# Nanobody substitutions against an IS200/IS605 family transposase

The nanobody covered a patch of strands and neighbouring loops on an IS200/IS605 family transposase from Chloroflexota. The strands offered largely nonpolar surface, while the loops carried basic and amide side chains. All structures and binding effects described here were computed, and none was measured at the bench.

Target sequence (possibly one domain of the protein): MPFWRNYYHIVWATKNREPFITPTIEPRLFAYIVRKSAELGAYVYAIDGWTEHTHAVAAIPPHVAVSHWVKTIKGASSHDLNQQGLPSHFAWQRGYGVLTLGQR

Starting nanobody (VHH): QVQLAETGGGLVQPGGARTLSCAASESVSIFNEMGWYRQAPGKPRELVAEIDDEGDLTYGDSLKGRFTISRDNAANTVNLQMNNLAPEDTALYYCNANLNRGFHPDSYWGQGTQVTVSS

Predicted starting complex, target first:
Amino acid sequence: MPFWRNYYHIVWATKNREPFITPTIEPRLFAYIVRKSAELGAYVYAIDGWTEHTHAVAAIPPHVAVSHWVKTIKGASSHDLNQQGLPSHFAWQRGYGVLTLGQR
Amino acid sequence: QVQLAETGGGLVQPGGARTLSCAASESVSIFNEMGWYRQAPGKPRELVAEIDDEGDLTYGDSLKGRFTISRDNAANTVNLQMNNLAPEDTALYYCNANLNRGFHPDSYWGQGTQVTVSS
């Protein structure tokens, strides 16, 4: 298990809160985020959302800044979806919310 | 809770110029992105220009060079200078501002200002 003390709840939204995350796209997007997170040494405990935003609960190792994790996840996932034309123009809104969770 | 107010719309002759202003109820410096979109009758809303919190500019296709976005911190506005206007620029122009504050990512829109370029 990853380090408990670096446990975060992260929220970010699609550009202008457009409803880009359809039921068809959601499983691909979430699976991609989980895999990309693992490449950074992070562990995603939960990922869920709505058509216009995503929530993740993740353990992020102390040598990886949360801002870097978010930048990497957003950049890679938008690129992947756009390469497949799903949807016609997918983009994330700049910025994110984060809440540090206690050691558990 | 953020309010955006557009001004500067109206009727303009082909080849003319016009400046749109967007005033915000919060300091324009707090937004992660601010910009202008437009919607012509029967067409989808499209990006015109956007400025982010690092000062990077993005323009809609075919609009660069004619349209210029700027942020005026002293006046607390984001402005769109439109030059060489043509009938195809006729649209309802909207101000947009995006803010991630803590756990609540939000997107705000003004009510729009009409720009009409007479043929």

Numbering runs sequentially along each chain, rather than by an antibody scheme. Each design was built on the running best, initially the starting nanobody, and compared with it.

## E to W at position 50

Predicted affinity fell with E to W at position 50, in CDR2. The glutamate had formed a salt bridge with target K15, which tryptophan cannot do. The variant could not be placed reliably, so its contacts remained unknown.

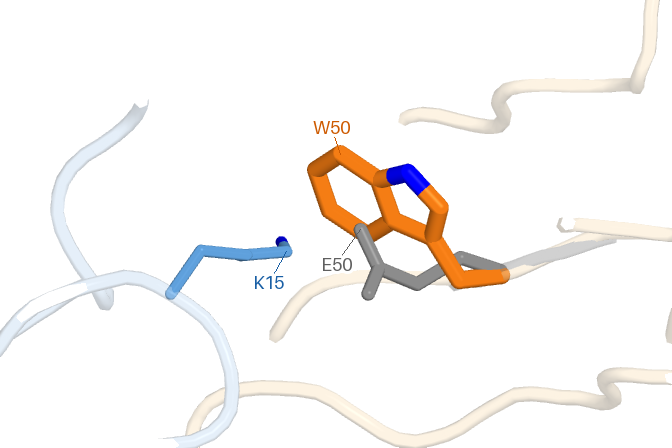
E to W at position 50, overlaid on the earlier pose near target K15, with the old side chain gray, the new one orange and the target blue. In every panel, a dashed line is a polar contact in that particular model; the text follows the consensus of the predictions, so the two can differ.

## D to N at position 53

With D to N at position 53, also in CDR2, the design was predicted to bind worse. The aspartate had paired with target R94. Asparagine keeps the shape without the charge, suggesting that charge mattered, although the new pose was too uncertain to confirm this.

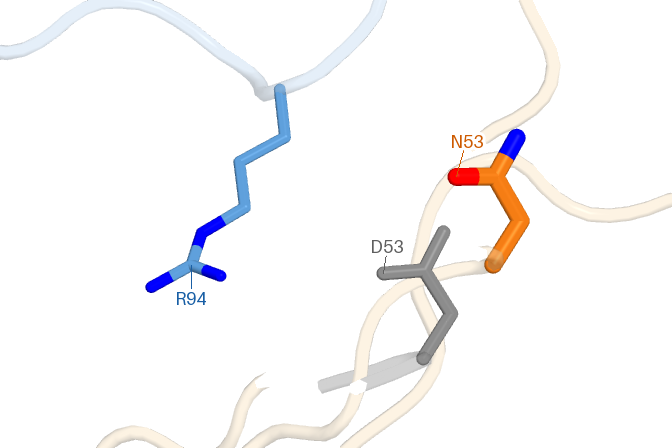
D to N at position 53, beside target R94.

## D to N at position 52 and F to L at position 103

D to N at position 52 (CDR2), together with F to L at position 103 (CDR3), raised predicted affinity. Binder N52 gave up a salt bridge to target R94 but still lay against it, and binder E33 gained a hydrogen bond to that residue's backbone. Where phenylalanine had touched target H9 and V11, leucine also reached target V98 and L99. It may have fitted the strands better, but neither substitution was tried alone. Both entered the running best.

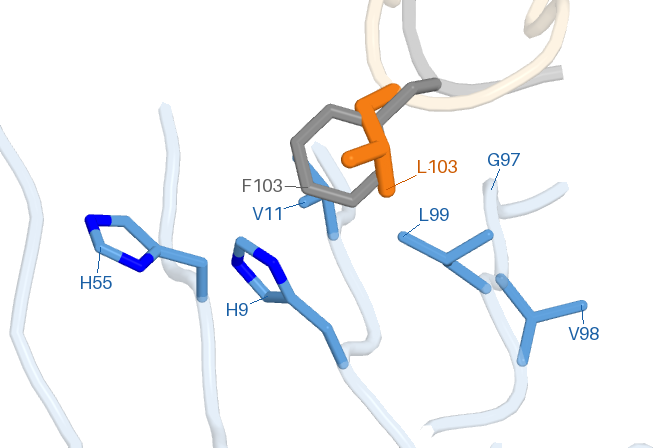
F to L at position 103, among target H9, V11, H55, G97, V98 and L99.

## L to V at position 99

Predicted affinity was essentially unchanged by L to V at position 99, in CDR3. Both side chains only grazed target Q93, consistent with a peripheral role. Binder N100 lost its hydrogen bond to the backbone of target G95, at no evident cost. Leucine stayed.

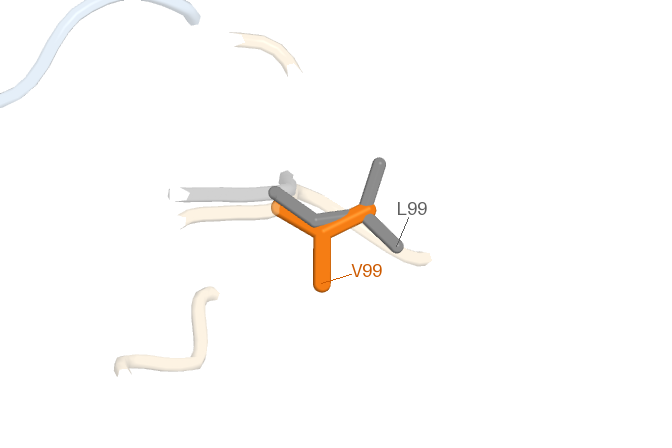
L to V at position 99, with no target residue near enough to draw.

## E to Y at position 50 and G to D at position 102

The design combining E to Y at position 50 with G to D at position 102 (CDR3) was predicted to bind far worse. It removed the acid paired with target K15 and put a charge where glycine had skimmed target G97 and V98. No dependable pose emerged, and either change could have contributed.

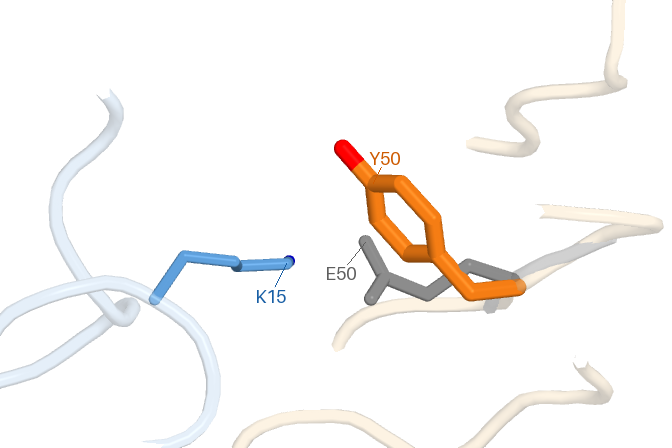
E to Y at position 50, overlaid on the earlier pose near target K15.

## G to R at position 102

G to R at position 102 lowered predicted affinity. Arginine brushed target Y96 as well as G97 and V98, but made no firm contact. The contacts left the fall unexplained; the loop may have relied on glycine's backbone freedom.

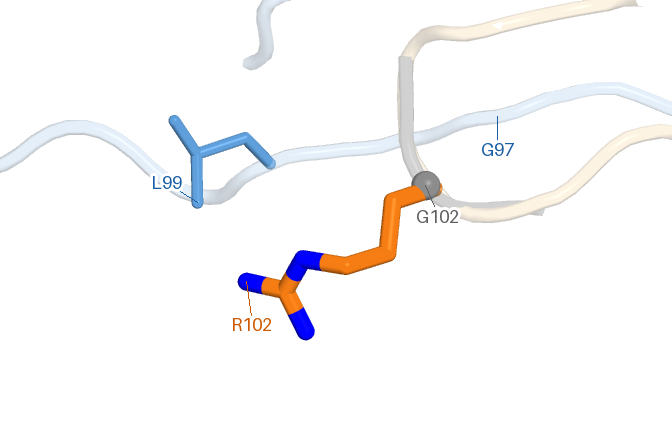
G to R at position 102, near target G97 and L99.

## L to S at position 99 and G to K at position 102

Predicted affinity fell when L to S at position 99 was paired with G to K at position 102. Serine, like leucine, scarcely met target Q93, and lysine found no lasting partner. Binder L103 gained contact with target G97, while binder D53 stopped packing against target R94. Losing glycine was a plausible cause, though serine's share was unknown.

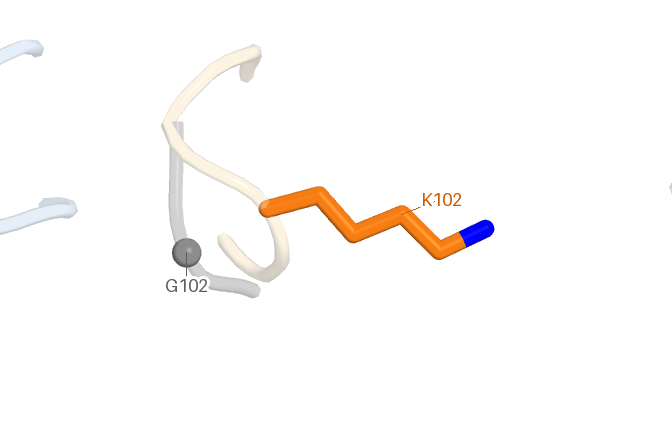
G to K at position 102, with no target residue within drawing range.

## N to M at position 100

With N to M at position 100, in CDR3, the design was predicted to bind better. Asparagine had hydrogen-bonded to the backbone of target R94 and G95 and rested against G95 and Y96. Methionine instead lay against target V11, W12, Y96 and G97, and binder L103 also reached target G97. Burying a flexible nonpolar side chain apparently outweighed the lost hydrogen bonds. This became the running best.

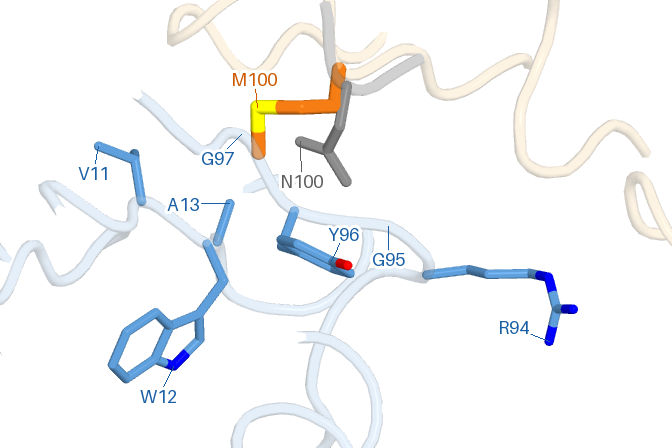
N to M at position 100, among target V11, W12, A13 and R94 through G97.

## G to L at position 102

Predicted affinity fell with G to L at position 102. Glycine had lightly touched target G97, and leucine added only a glancing contact with target V98. Since an uncharged replacement also fared poorly, loop geometry seemed a likelier explanation than charge.

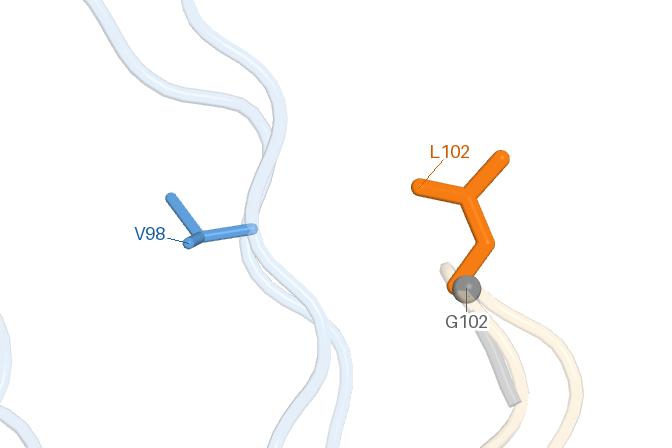
G to L at position 102, beside target V98.

## N to L at position 98

N to L at position 98, in CDR3, gave a design predicted to bind far worse. The asparagine had hydrogen-bonded to target N16 and packed against target Q93. Leucine is similar in size but cannot make that bond, a possible cause that the unreliable pose left unconfirmed.

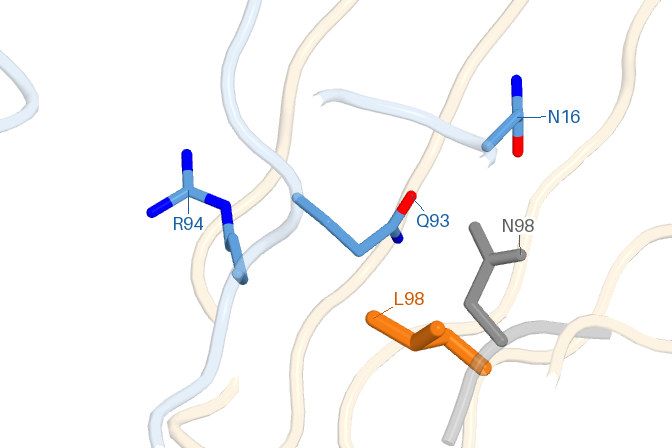
N to L at position 98, near target N16, Q93 and R94.

## M to E at position 100 and P to L at position 105

Together, M to E at position 100 and P to L at position 105, both in CDR3, lowered predicted affinity. Of methionine's target contacts, glutamate kept only Y96. Leucine retained proline's backbone hydrogen bond to target R17 but traded A13 for V11, W12, G95 and Y96. Binder L103 lost target V11, binder E33 stopped packing against target K15, and binder D106 lost its salt bridge to target R17. A charge on nonpolar surface or a loop loosened without proline could have been responsible.

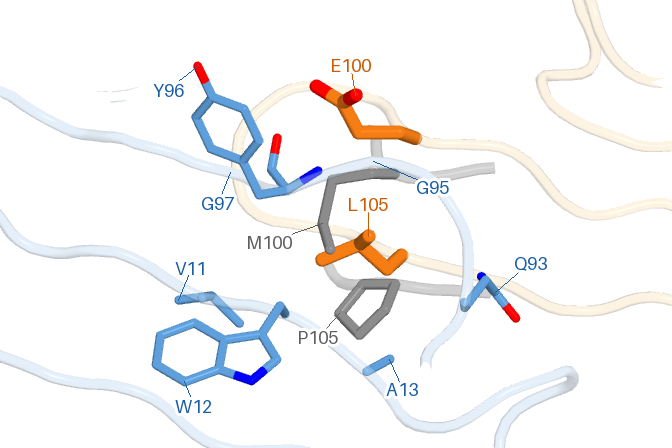
P to L at position 105 and M to E at position 100, near target V11, W12, A13, Y96 and G97.

## E to A at position 50

Predicted affinity fell sharply with E to A at position 50. The salt bridge to target K15 disappeared, and alanine made no steady contact. Binder E33 also lost its packing against target K15 and R94, and binder D106 its backbone hydrogen bond to target Q93. With small and bulky replacements both unfavorable, the missing carboxylate was the likely common cause.

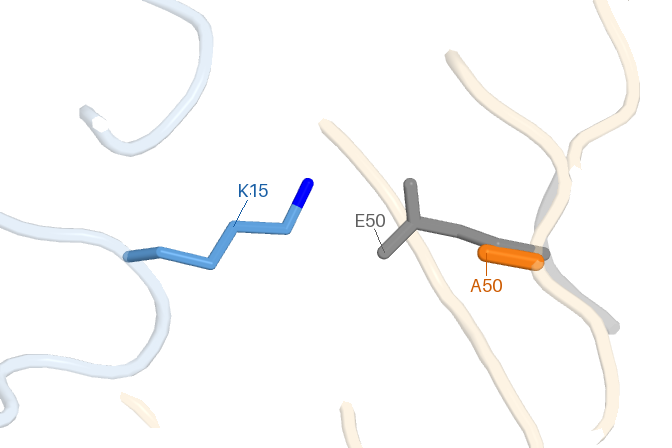
E to A at position 50, beside target K15.

## E to D at position 33 and N to S at position 98

The design carrying E to D at position 33 (CDR1) and N to S at position 98 was predicted to bind much worse. Aspartate kept the salt bridge to target K15 and contact with R94, but lost the packing against K15 and the hydrogen bond to the R94 backbone. Serine still touched target Q93 but no longer bonded to N16. Binder N96 and S107 bonded to that asparagine instead, while binder D106 and S107 lost interactions with target R17. Either shortened side chain may have disturbed the polar network.

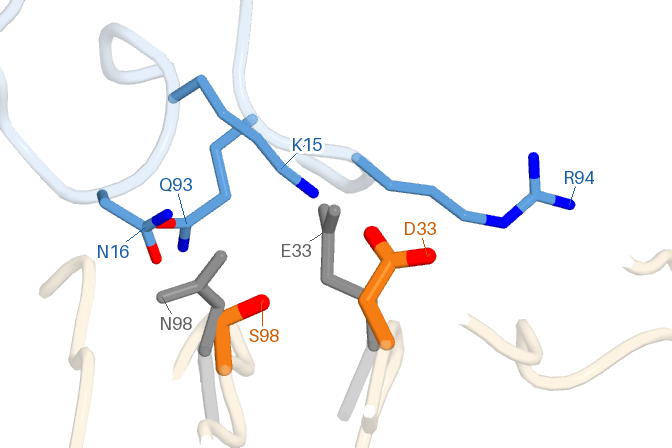
E to D at position 33 and N to S at position 98, near target K15, N16, Q93 and R94.

## E to D at position 54

E to D at position 54, in CDR2, left predicted affinity about level. Both acids packed against target R94 and formed a salt bridge with it, so length seemed unimportant here. Glutamate was retained.

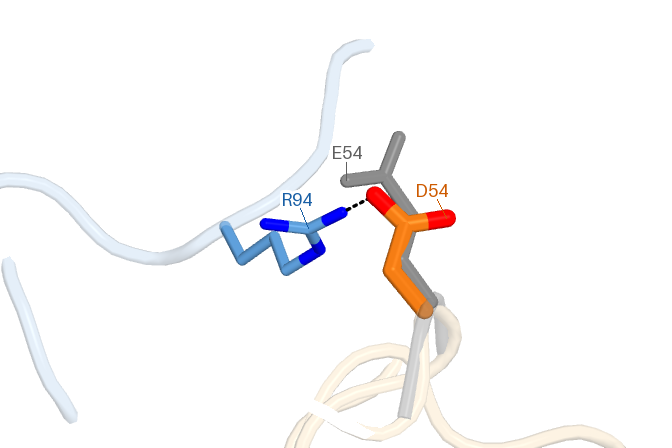
E to D at position 54, beside target R94.

## N to T at position 98 and L to T at position 103

Predicted affinity fell steeply with N to T at position 98 plus L to T at position 103. Binder T98 kept contact with target Q93 but lost the hydrogen bond to N16. As with serine, binder N96 and S107 took over that bonding, and interactions with target R17 were lost. Binder T103 still touched target V11 and G97, exchanging V98 for L99. The recurring pattern implicated position 98, although added polarity at 103 may also have hurt.

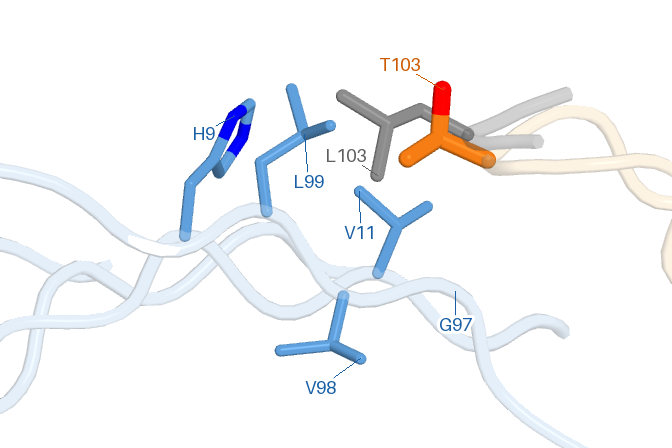
L to T at position 103, among target H9, V11, G97, V98 and L99.

## D to F at position 106

Predicted affinity rose with D to F at position 106, in CDR3. The salt bridge to target R17 was lost, while the backbone hydrogen bond to target Q93 survived. Binder P105 now packed against target R17, and binder M100 lost contact with target W12. The ring showed no packing of its own, so the contacts did not clearly explain the gain. The substitution was kept.

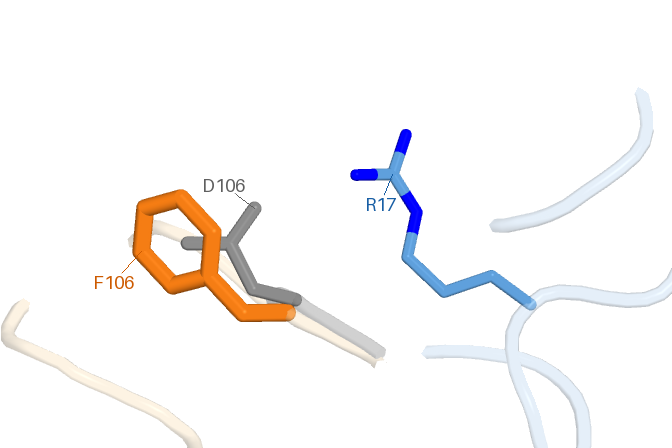
D to F at position 106, beside target R17.

## The overall best and what the target favors

The best design carried D to N at position 52, N to M at position 100, F to L at position 103 and D to F at position 106. It had a confidently modelled interface and was predicted to bind far better than the start.

Final sequence: QVQLAETGGGLVQPGGARTLSCAASESVSIFNEMGWYRQAPGKPRELVAEINDEGDLTYGDSLKGRFTISRDNAANTVNLQMNNLAPEDTALYYCNANLMRGLHPFSYWGQGTQVTVSS

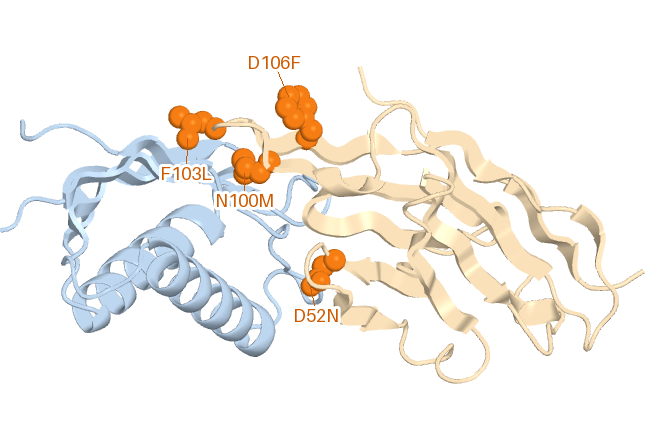
The final complex, with the target pale blue, the binder pale orange and side chains that differ from the start as orange spheres.

The predictions favor acids facing target K15 and R94: binder E50 and E33 for the lysine, and D53 plus either acid at position 54 for the arginine. Not every salt bridge seems necessary, since those at binder positions 52 and 106 were given up in improved designs.

At target N16, they favor the amide of binder N98, supported by S107 and framework Y37 and W109. Along target V11 and Y96 through L99, they favor nonpolar side chains, with methionine at binder position 100 and, less certainly, leucine at 103. Binder P105 and F106 hold the neighbouring loops through backbone hydrogen bonds.

The predictions argue against removing the charge at binder position 50 or 53, replacing N98, or adding a side chain at G102. Glutamate at 100, leucine at 105 and threonine at 103 also look unpromising, though each appeared only alongside another substitution.